Designing a nanobody against a bacterial ferredoxin

The target is the ferredoxin subunit of a non-heme iron oxygenase from Pseudomonadota. The binding site spans helix, strand and loop segments, mixing acidic side chains with prolines and other nonpolar groups.

Target sequence: MADWVDLIAKSDLEPEDVTPVEHGGRRLAVYDAPDGVYVTLATCTHGGADLTDGYFDGHLIECPLHQGCFDIRDGKPLGAPVTRPLKTFEARVVDGRVQVRL

Starting nanobody: QVQLVESGGGLVQAEGSLRLSCLVSGDTSGVHAMGWYRQAPGKQREFVARIKKYGRIRYADSVRGRFTISKDNSKKTLYLQMGSLQPEDTAVYYCRLTTWYKYWGQGTQVTVSS

Structure prediction before any mutation:
């Protein structure tokens, strides 16, 4: 069982958007979604683009270079050009802090 | 290394205007966004405005229509034009540079009197 890791204050997230966070050599994307926070790796599985530069709406993140889309809840690729899922992590907000299980 | 220096704060009467500046120095490669946050006494720091590196802008609802964020890349300066100021806008205003890390300036005090 992975321990909960403290990432960033909820109040320091870009509201209703994706925020880049580096932790322990990993580049993470933290999403402020309507129903809570989500965390994925920040690197698109097709071509390696930075998803934190992409378009975020609802539960969808669009890669800025290839316009592939993923569901942030489970990392599911939502059609071409992307075919490989994003790595997702369990996330929560406790005492105003975003925590993640890496 | 990155340094952020805010200026332009001060005392202003309600309905007045101020323009804040944030001079950015050091290595700015990898910047995702630049923004302004504020913290009033006894409150948590809150988001005010942000401009992403490709130009997308977002405002907090409480300031939309009254504040304008902009940047001048040649001067490495972020601006916040604040209009129609109210006493509730009284706070320390912080410049933030977002990379994979978060860089903050020292803050500049804005006080709006009635």
């Amino acid at each position: 069982m992975a321990d909960w890791v403290d990432l960033i204050a909820k109040s320091d997230l870009e509201p209703e958007d994706v925020t880049p966070v580096e932790h322990g050599g990993r580049r993470l994307a933290v999403y402020d979604a309507p129903d809570g926070v989500y965390v994925t790796l920040a690197t698109c599985t097709h071509g390696g683009a930075d998803l934190t530069d992409g378009y975020f709406d609802g539960h969808l993140i669009e890669c800025p270079l290839h316009q592939g889309c993923f569901d942030i809840r489970d990392g599911k690729p939502l059609g071409a050009p992307v075919t490989r899922p994003l790595k997702t992590f369990e996330a929560r907000v406790v005492d105003g802090r975003v925590q993640v299980r890496l | 290394q990155v340094q952020l220096v805010e200026s332009g704060g001060g005392l202003v009467q309600a309905e007045g205007s101020l323009r804040l500046s944030c001079l950015v120095s050091g290595d700015t490669s990898g910047v995702h966004a630049m923004g302004w946050y504020r913290q009033a006494p006894g409150k948590q720091r809150e988001f005010v405005a942000r401009i992403k590196k490709y130009g997308r802008i977002r405002y907090a609802d409480s300031v939309r229509g009254r504040f304008t964020i902009s940047k001048d890349n040649s001067k490495k300066t972020l601006y916040l034009q604040m209009g129609s100021l109210q006493p509730e806008d009284t706070a320390v205003y912080y410049c933030r540079l977002t990379t994979w890390y978060k860089y903050w300036g020292q803050g500049t005090q804005v006080t709006v009197s009635s």

All structures and changes in binding described here are computed, not measured. Numbering runs sequentially along each chain, with no antibody scheme.

In the starting model, the binder's CDR2 residues R50, K52, K53 and R58 form salt bridges with a patch made up of target E14, E16, D17 and D53. In CDR1, H32 touches target P20 and D53, while W100 in CDR3 lies along the target strand from P20 to E22. Each variant is made from the best design so far, called the template, and compared with it.

1. Carrying R50G/K53E, the binder is predicted to bind worse than the template. Glycine gives up R50's salt bridges to target E14 and D17, and glutamate gives up K53's to target D53. Binder R56 picks up target D17 and binder W104 reaches target D12, but these gains apparently cannot make up for the lost CDR2 contacts.

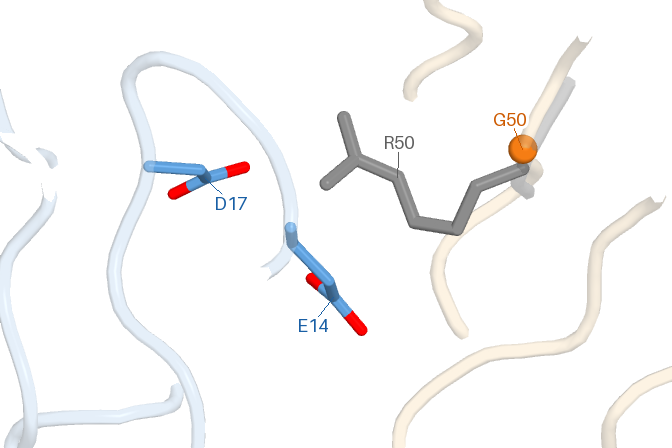
R50G beside target E14 and D17, with the old side chain gray, the new one orange and target residues blue. These views use one predicted model apiece and draw its polar contacts as dashes; the description keeps to bonds found in a majority of the models.

2. When H32N/R50Y is applied, predicted binding stays about the same. N32 keeps the contacts with target P20 and D53 and adds a hydrogen bond to the backbone of target T52. Y50 trades salt bridges for packing against target E14, P15 and D17 and hydrogen bonds to the latter two. A neutral side chain may therefore serve here, unless N32 masks a cost. The template is unchanged.

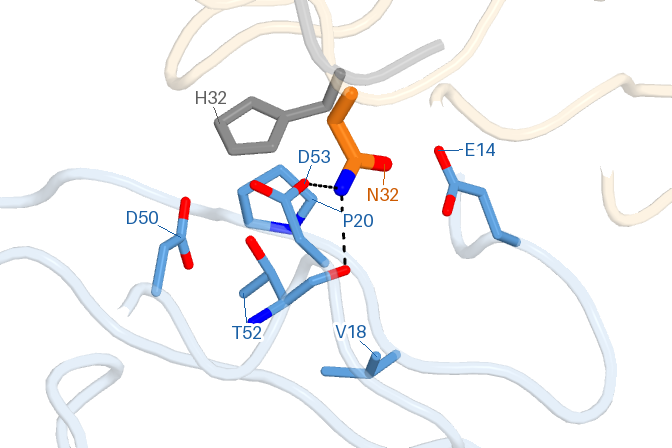
H32N among target E14, V18, P20, D50, T52 and D53.

3. For the A33F/Y54S variant, we expect binding to be far weaker than the template's. Binder A33 only grazes target E14, while Y54 rests against target D53. The variant cannot be placed reliably, so its contacts are unknown. Crowding by phenylalanine and loss of the tyrosine ring are both plausible causes.

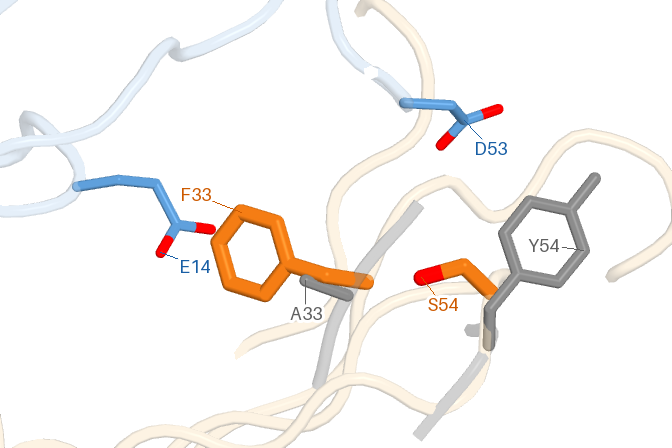
A33F and Y54S with target E14 and D53.

4. Introduce H32S and the prediction is an improvement in binding. Serine still sits against target P20, but exchanges histidine's hydrogen bond to target D53 for one to the backbone of target T52. Binder R50 and K52 gain packing against target D17, suggesting that the smaller side chain lets CDR2 settle more closely. This variant becomes the template.

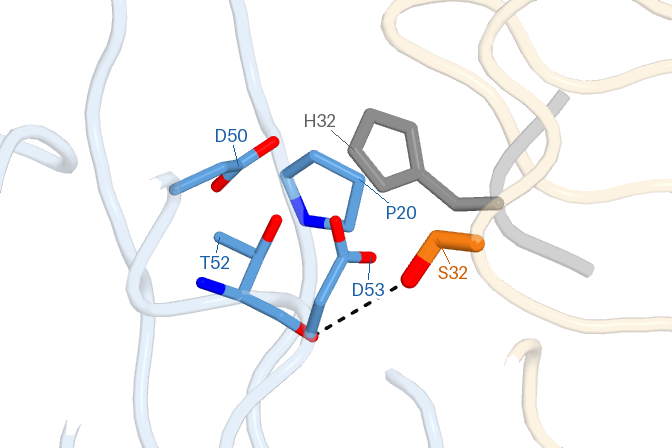
H32S near target P20, D50, T52 and D53.

5. Carrying R56V/T99I, the binder is expected to bind far worse. In the template, R56 hydrogen-bonds to the backbone of target G54 and leans on target Y55, while T99 in CDR3 scarcely reaches target P20. No dependable pose emerges for the variant. Valine cannot supply that hydrogen bond, and isoleucine might disturb CDR3, but the effects cannot be separated.

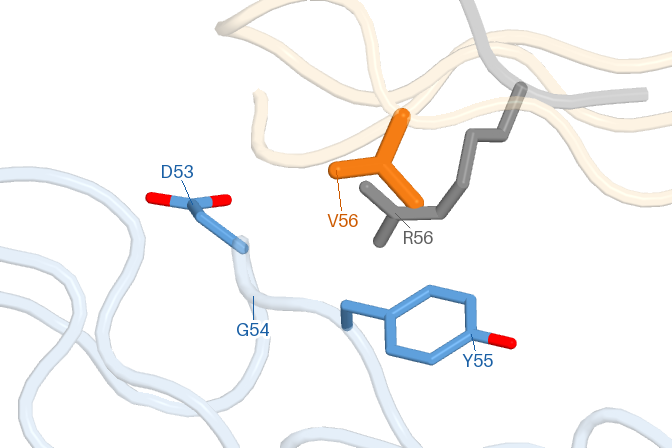
R56V beside target D53, G54 and Y55.

6. When S32D/R56S is applied, modelled binding weakens sharply. D32 still touches target P20, but loses the hydrogen bond to target T52 and puts a negative charge near target E14 and D53. S56 lets go of target G54 and Y55, and binder R50 also loses contacts. Charge repulsion and a looser CDR2 may both contribute.

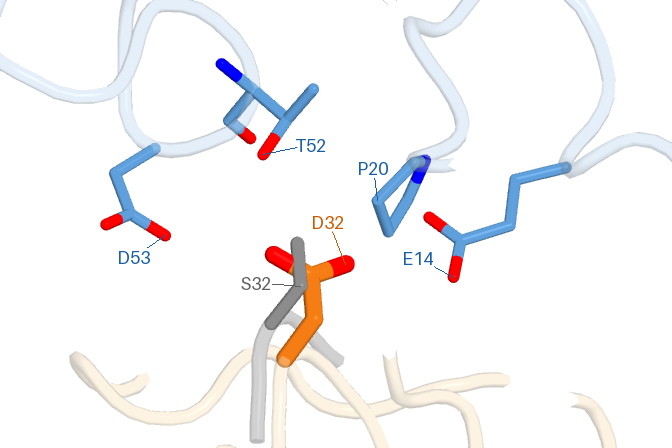
S32D among target E14, P20, T52 and D53.

7. For the K52Q/W100Q variant, we expect much weaker binding. The template's K52 forms a salt bridge with target D17, and its W100 lies against target P20, V21, E22, R27, A42 and D50. Glutamine offers neither the charge of one nor the broad ring of the other, which may be why no convincing complex is found.

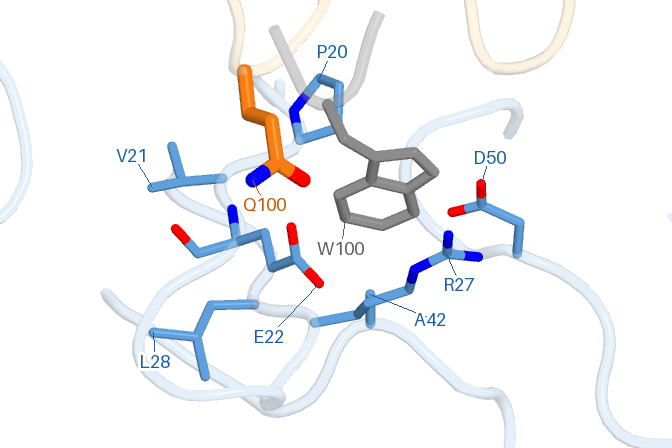
W100Q, with the variant laid onto the template's pose, near target P20 to E22, R27, A42 and D50.

8. Introduce A33D/K102D and the prediction is a steep decline in binding. Binder A33 lies at the edge of target E14, and K102 hydrogen-bonds to the backbone of target P20. The new arrangement is too uncertain to read, but added carboxylates probably suit this acidic surface poorly.

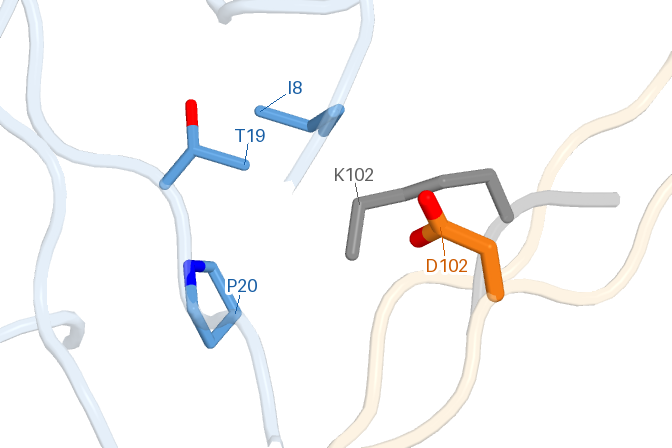
K102D beside target I8, T19 and P20.

9. Carrying K53R/T99I, the binder is predicted to bind far worse, with no trustworthy pose. Arginine could in principle preserve K53's salt bridge to target D53, and T99 only brushes target P20, so the contacts do not explain the loss. Suspicion falls on T99I, which is shared with variant 5, although neither variant isolates it.

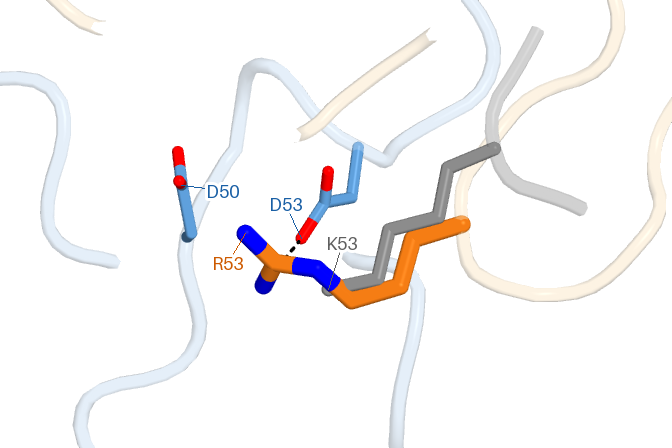
K53R near target D50 and D53.

10. When A33M/W100E is applied, computed binding weakens greatly, and the binder's placement becomes uncertain. Methionine adds bulk where alanine hardly met target E14. Glutamate replaces tryptophan's wide packing surface with a negative charge, at a spot bordered by target E22 and D50. Either mutation could be responsible.

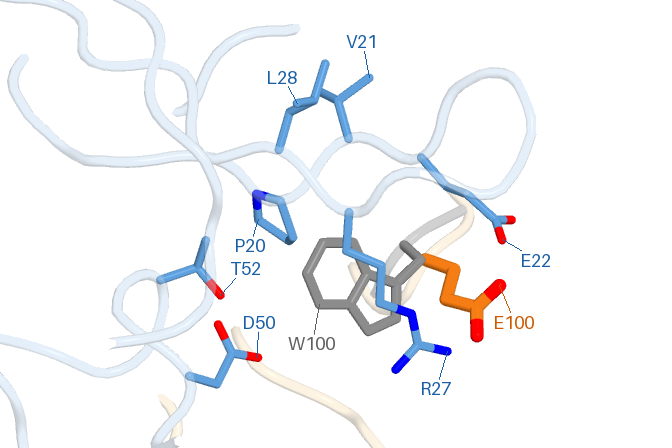
W100E, with the variant laid onto the template's pose, near target P20 to E22, R27, D50 and T52.

11. For the W100K variant, we expect binding to be weaker than the template's. The binder adopts a different pose, in which K100 lies against target Y55 instead of the patch around target P20. This single mutation suggests that positive charge cannot replace the ring's packing, even on an acidic target.

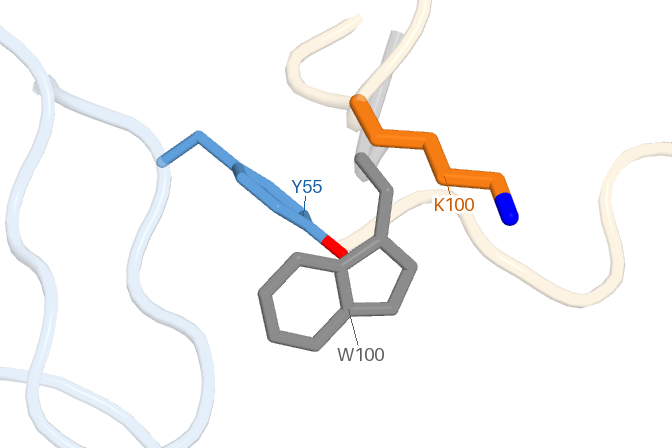
W100K beside target Y55, with the template laid onto the new pose.

12. Introduce K52R and the prediction is a decline in binding. Arginine retains the salt bridge to target D17 and the hydrogen bond to the backbone of target T52, but loses lysine's packing against that aspartate. Since the charge is unchanged, shape is the likely difference: lysine's slimmer tip may fit better.

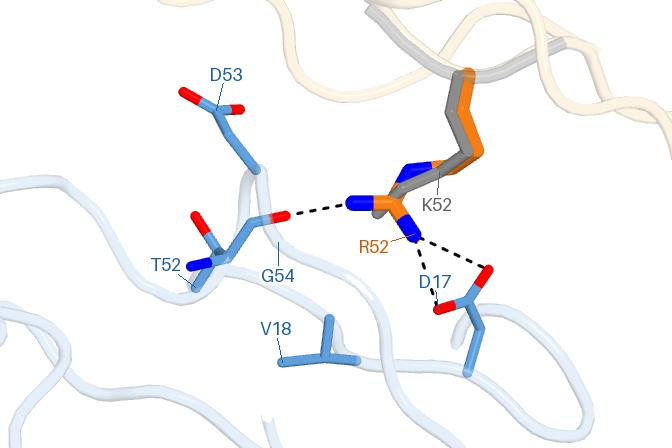
K52R among target D17, V18, T52, D53 and G54.

13. Carrying R50T/R58F, the binder is expected to bind far worse. T50 offers only a hydrogen bond to target E14, where arginine bridged target E14 and D17. F58 still touches target E16 but cannot form a salt bridge. Binder S32 also loses its hold on target P20 and T52, so the disruption seems to spread into CDR1.

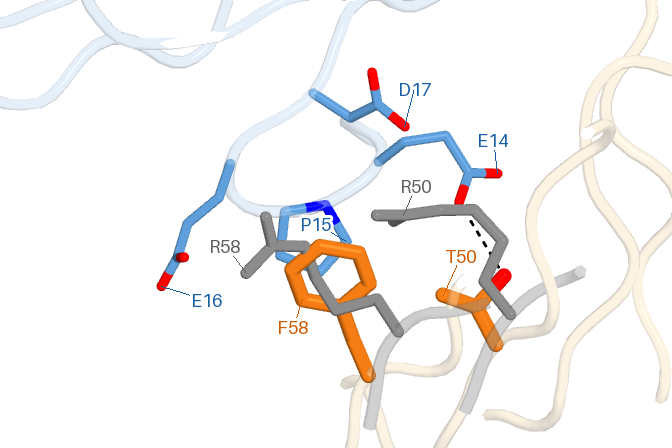
R50T and R58F along target E14, P15, E16 and D17.

14. When K53R/R58A is applied, predicted binding strengthens. R53 keeps lysine's packing and salt bridge with target D53, while A58 gives up R58's contact with target E16. These contacts do not account for the gain, and neither mutation can be credited alone, but the bridge to target E16 appears dispensable. Both mutations enter the template.

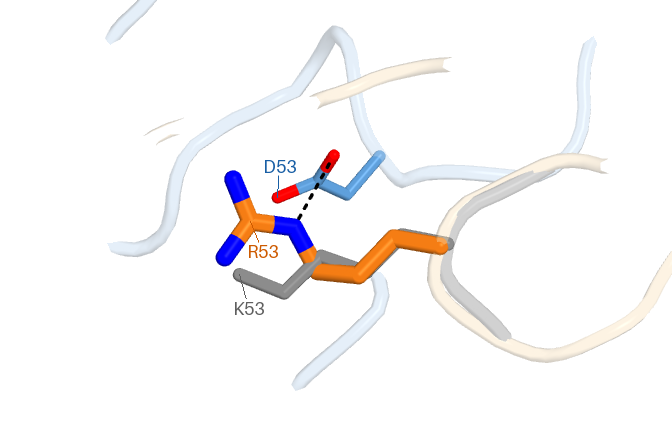
K53R beside target D53.

15. For the R56I variant, we expect binding on par with the template's. Isoleucine stays against target Y55 but loses arginine's salt bridge to target D17 and hydrogen bond to the backbone of target G54. Binder K52 takes over bonding to that backbone, which may compensate. The template keeps R56.

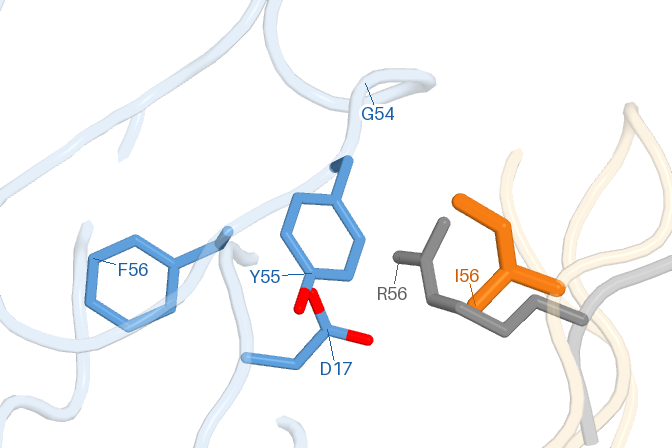
R56I near target D17, G54, Y55 and F56.

16. Introduce V31I and the prediction is no real shift in binding. Neither side chain makes lasting contact with the target from this CDR1 position, so the extra carbon presumably has little to act on. The template keeps V31.

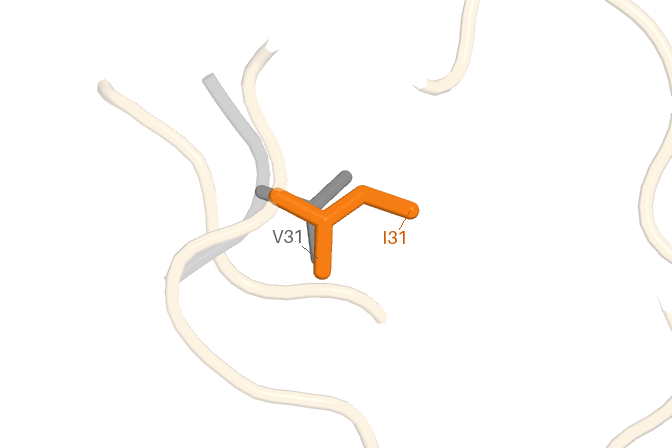
V31I, with no target residue close enough to be drawn.

17. Carrying A58R/K102Q, the binder is predicted to bind worse. R58 recovers its salt bridge to target E16, while Q102 touches target I8 instead of hydrogen-bonding to the backbone of target P20. Binder S32 and R50 also lose hydrogen bonds to the target backbone. The restored bridge apparently does not offset these losses, though either mutation could cause them.

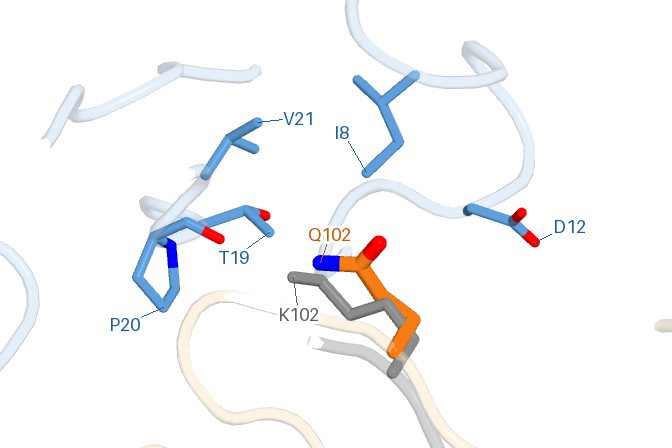
K102Q among target I8, D12, T19, P20 and V21.

The best design is variant 14, which carries H32S/K53R/R58A. It is predicted to bind far better than the starting nanobody, with moderate confidence in the modelled interface.

Final sequence: QVQLVESGGGLVQAEGSLRLSCLVSGDTSGVSAMGWYRQAPGKQREFVARIKRYGRIAYADSVRGRFTISKDNSKKTLYLQMGSLQPEDTAVYYCRLTTWYKYWGQGTQVTVSS

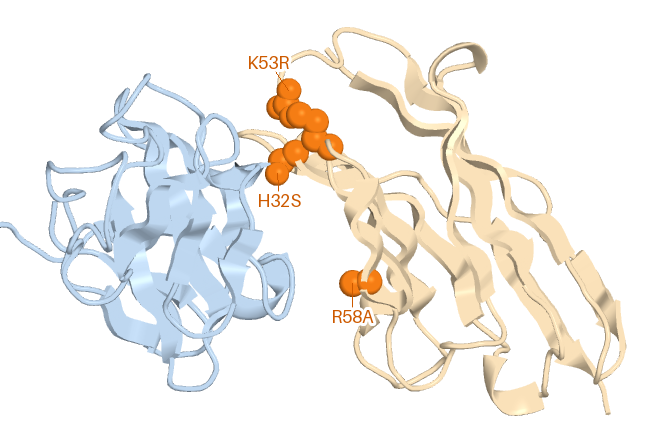
The final complex, with the target pale blue, the binder pale orange and side chains that differ from the start as orange spheres.

Against this target, the predictions favor a basic CDR2 paired with an aromatic anchor in CDR3. Binder R50 and K52 engage the target's E14 and D17 patch, and binder R53 pairs with target D53. Position 52 prefers lysine to arginine, while tyrosine is tolerated at 50 alongside H32N. Tryptophan at 100 covers the surface around target P20 to E22, and a small, neutral serine at 32 and lysine at 102 hydrogen-bond to the target backbone. Not every salt bridge is needed, since binder position 56 accepts isoleucine and the best design has alanine at 58.

The predictions argue against replacing binder W100 or K52. Less firmly, because these mutations come in pairs, they also discourage acidic residues at the interface, short side chains at 50, larger ones at 33 and isoleucine at 99.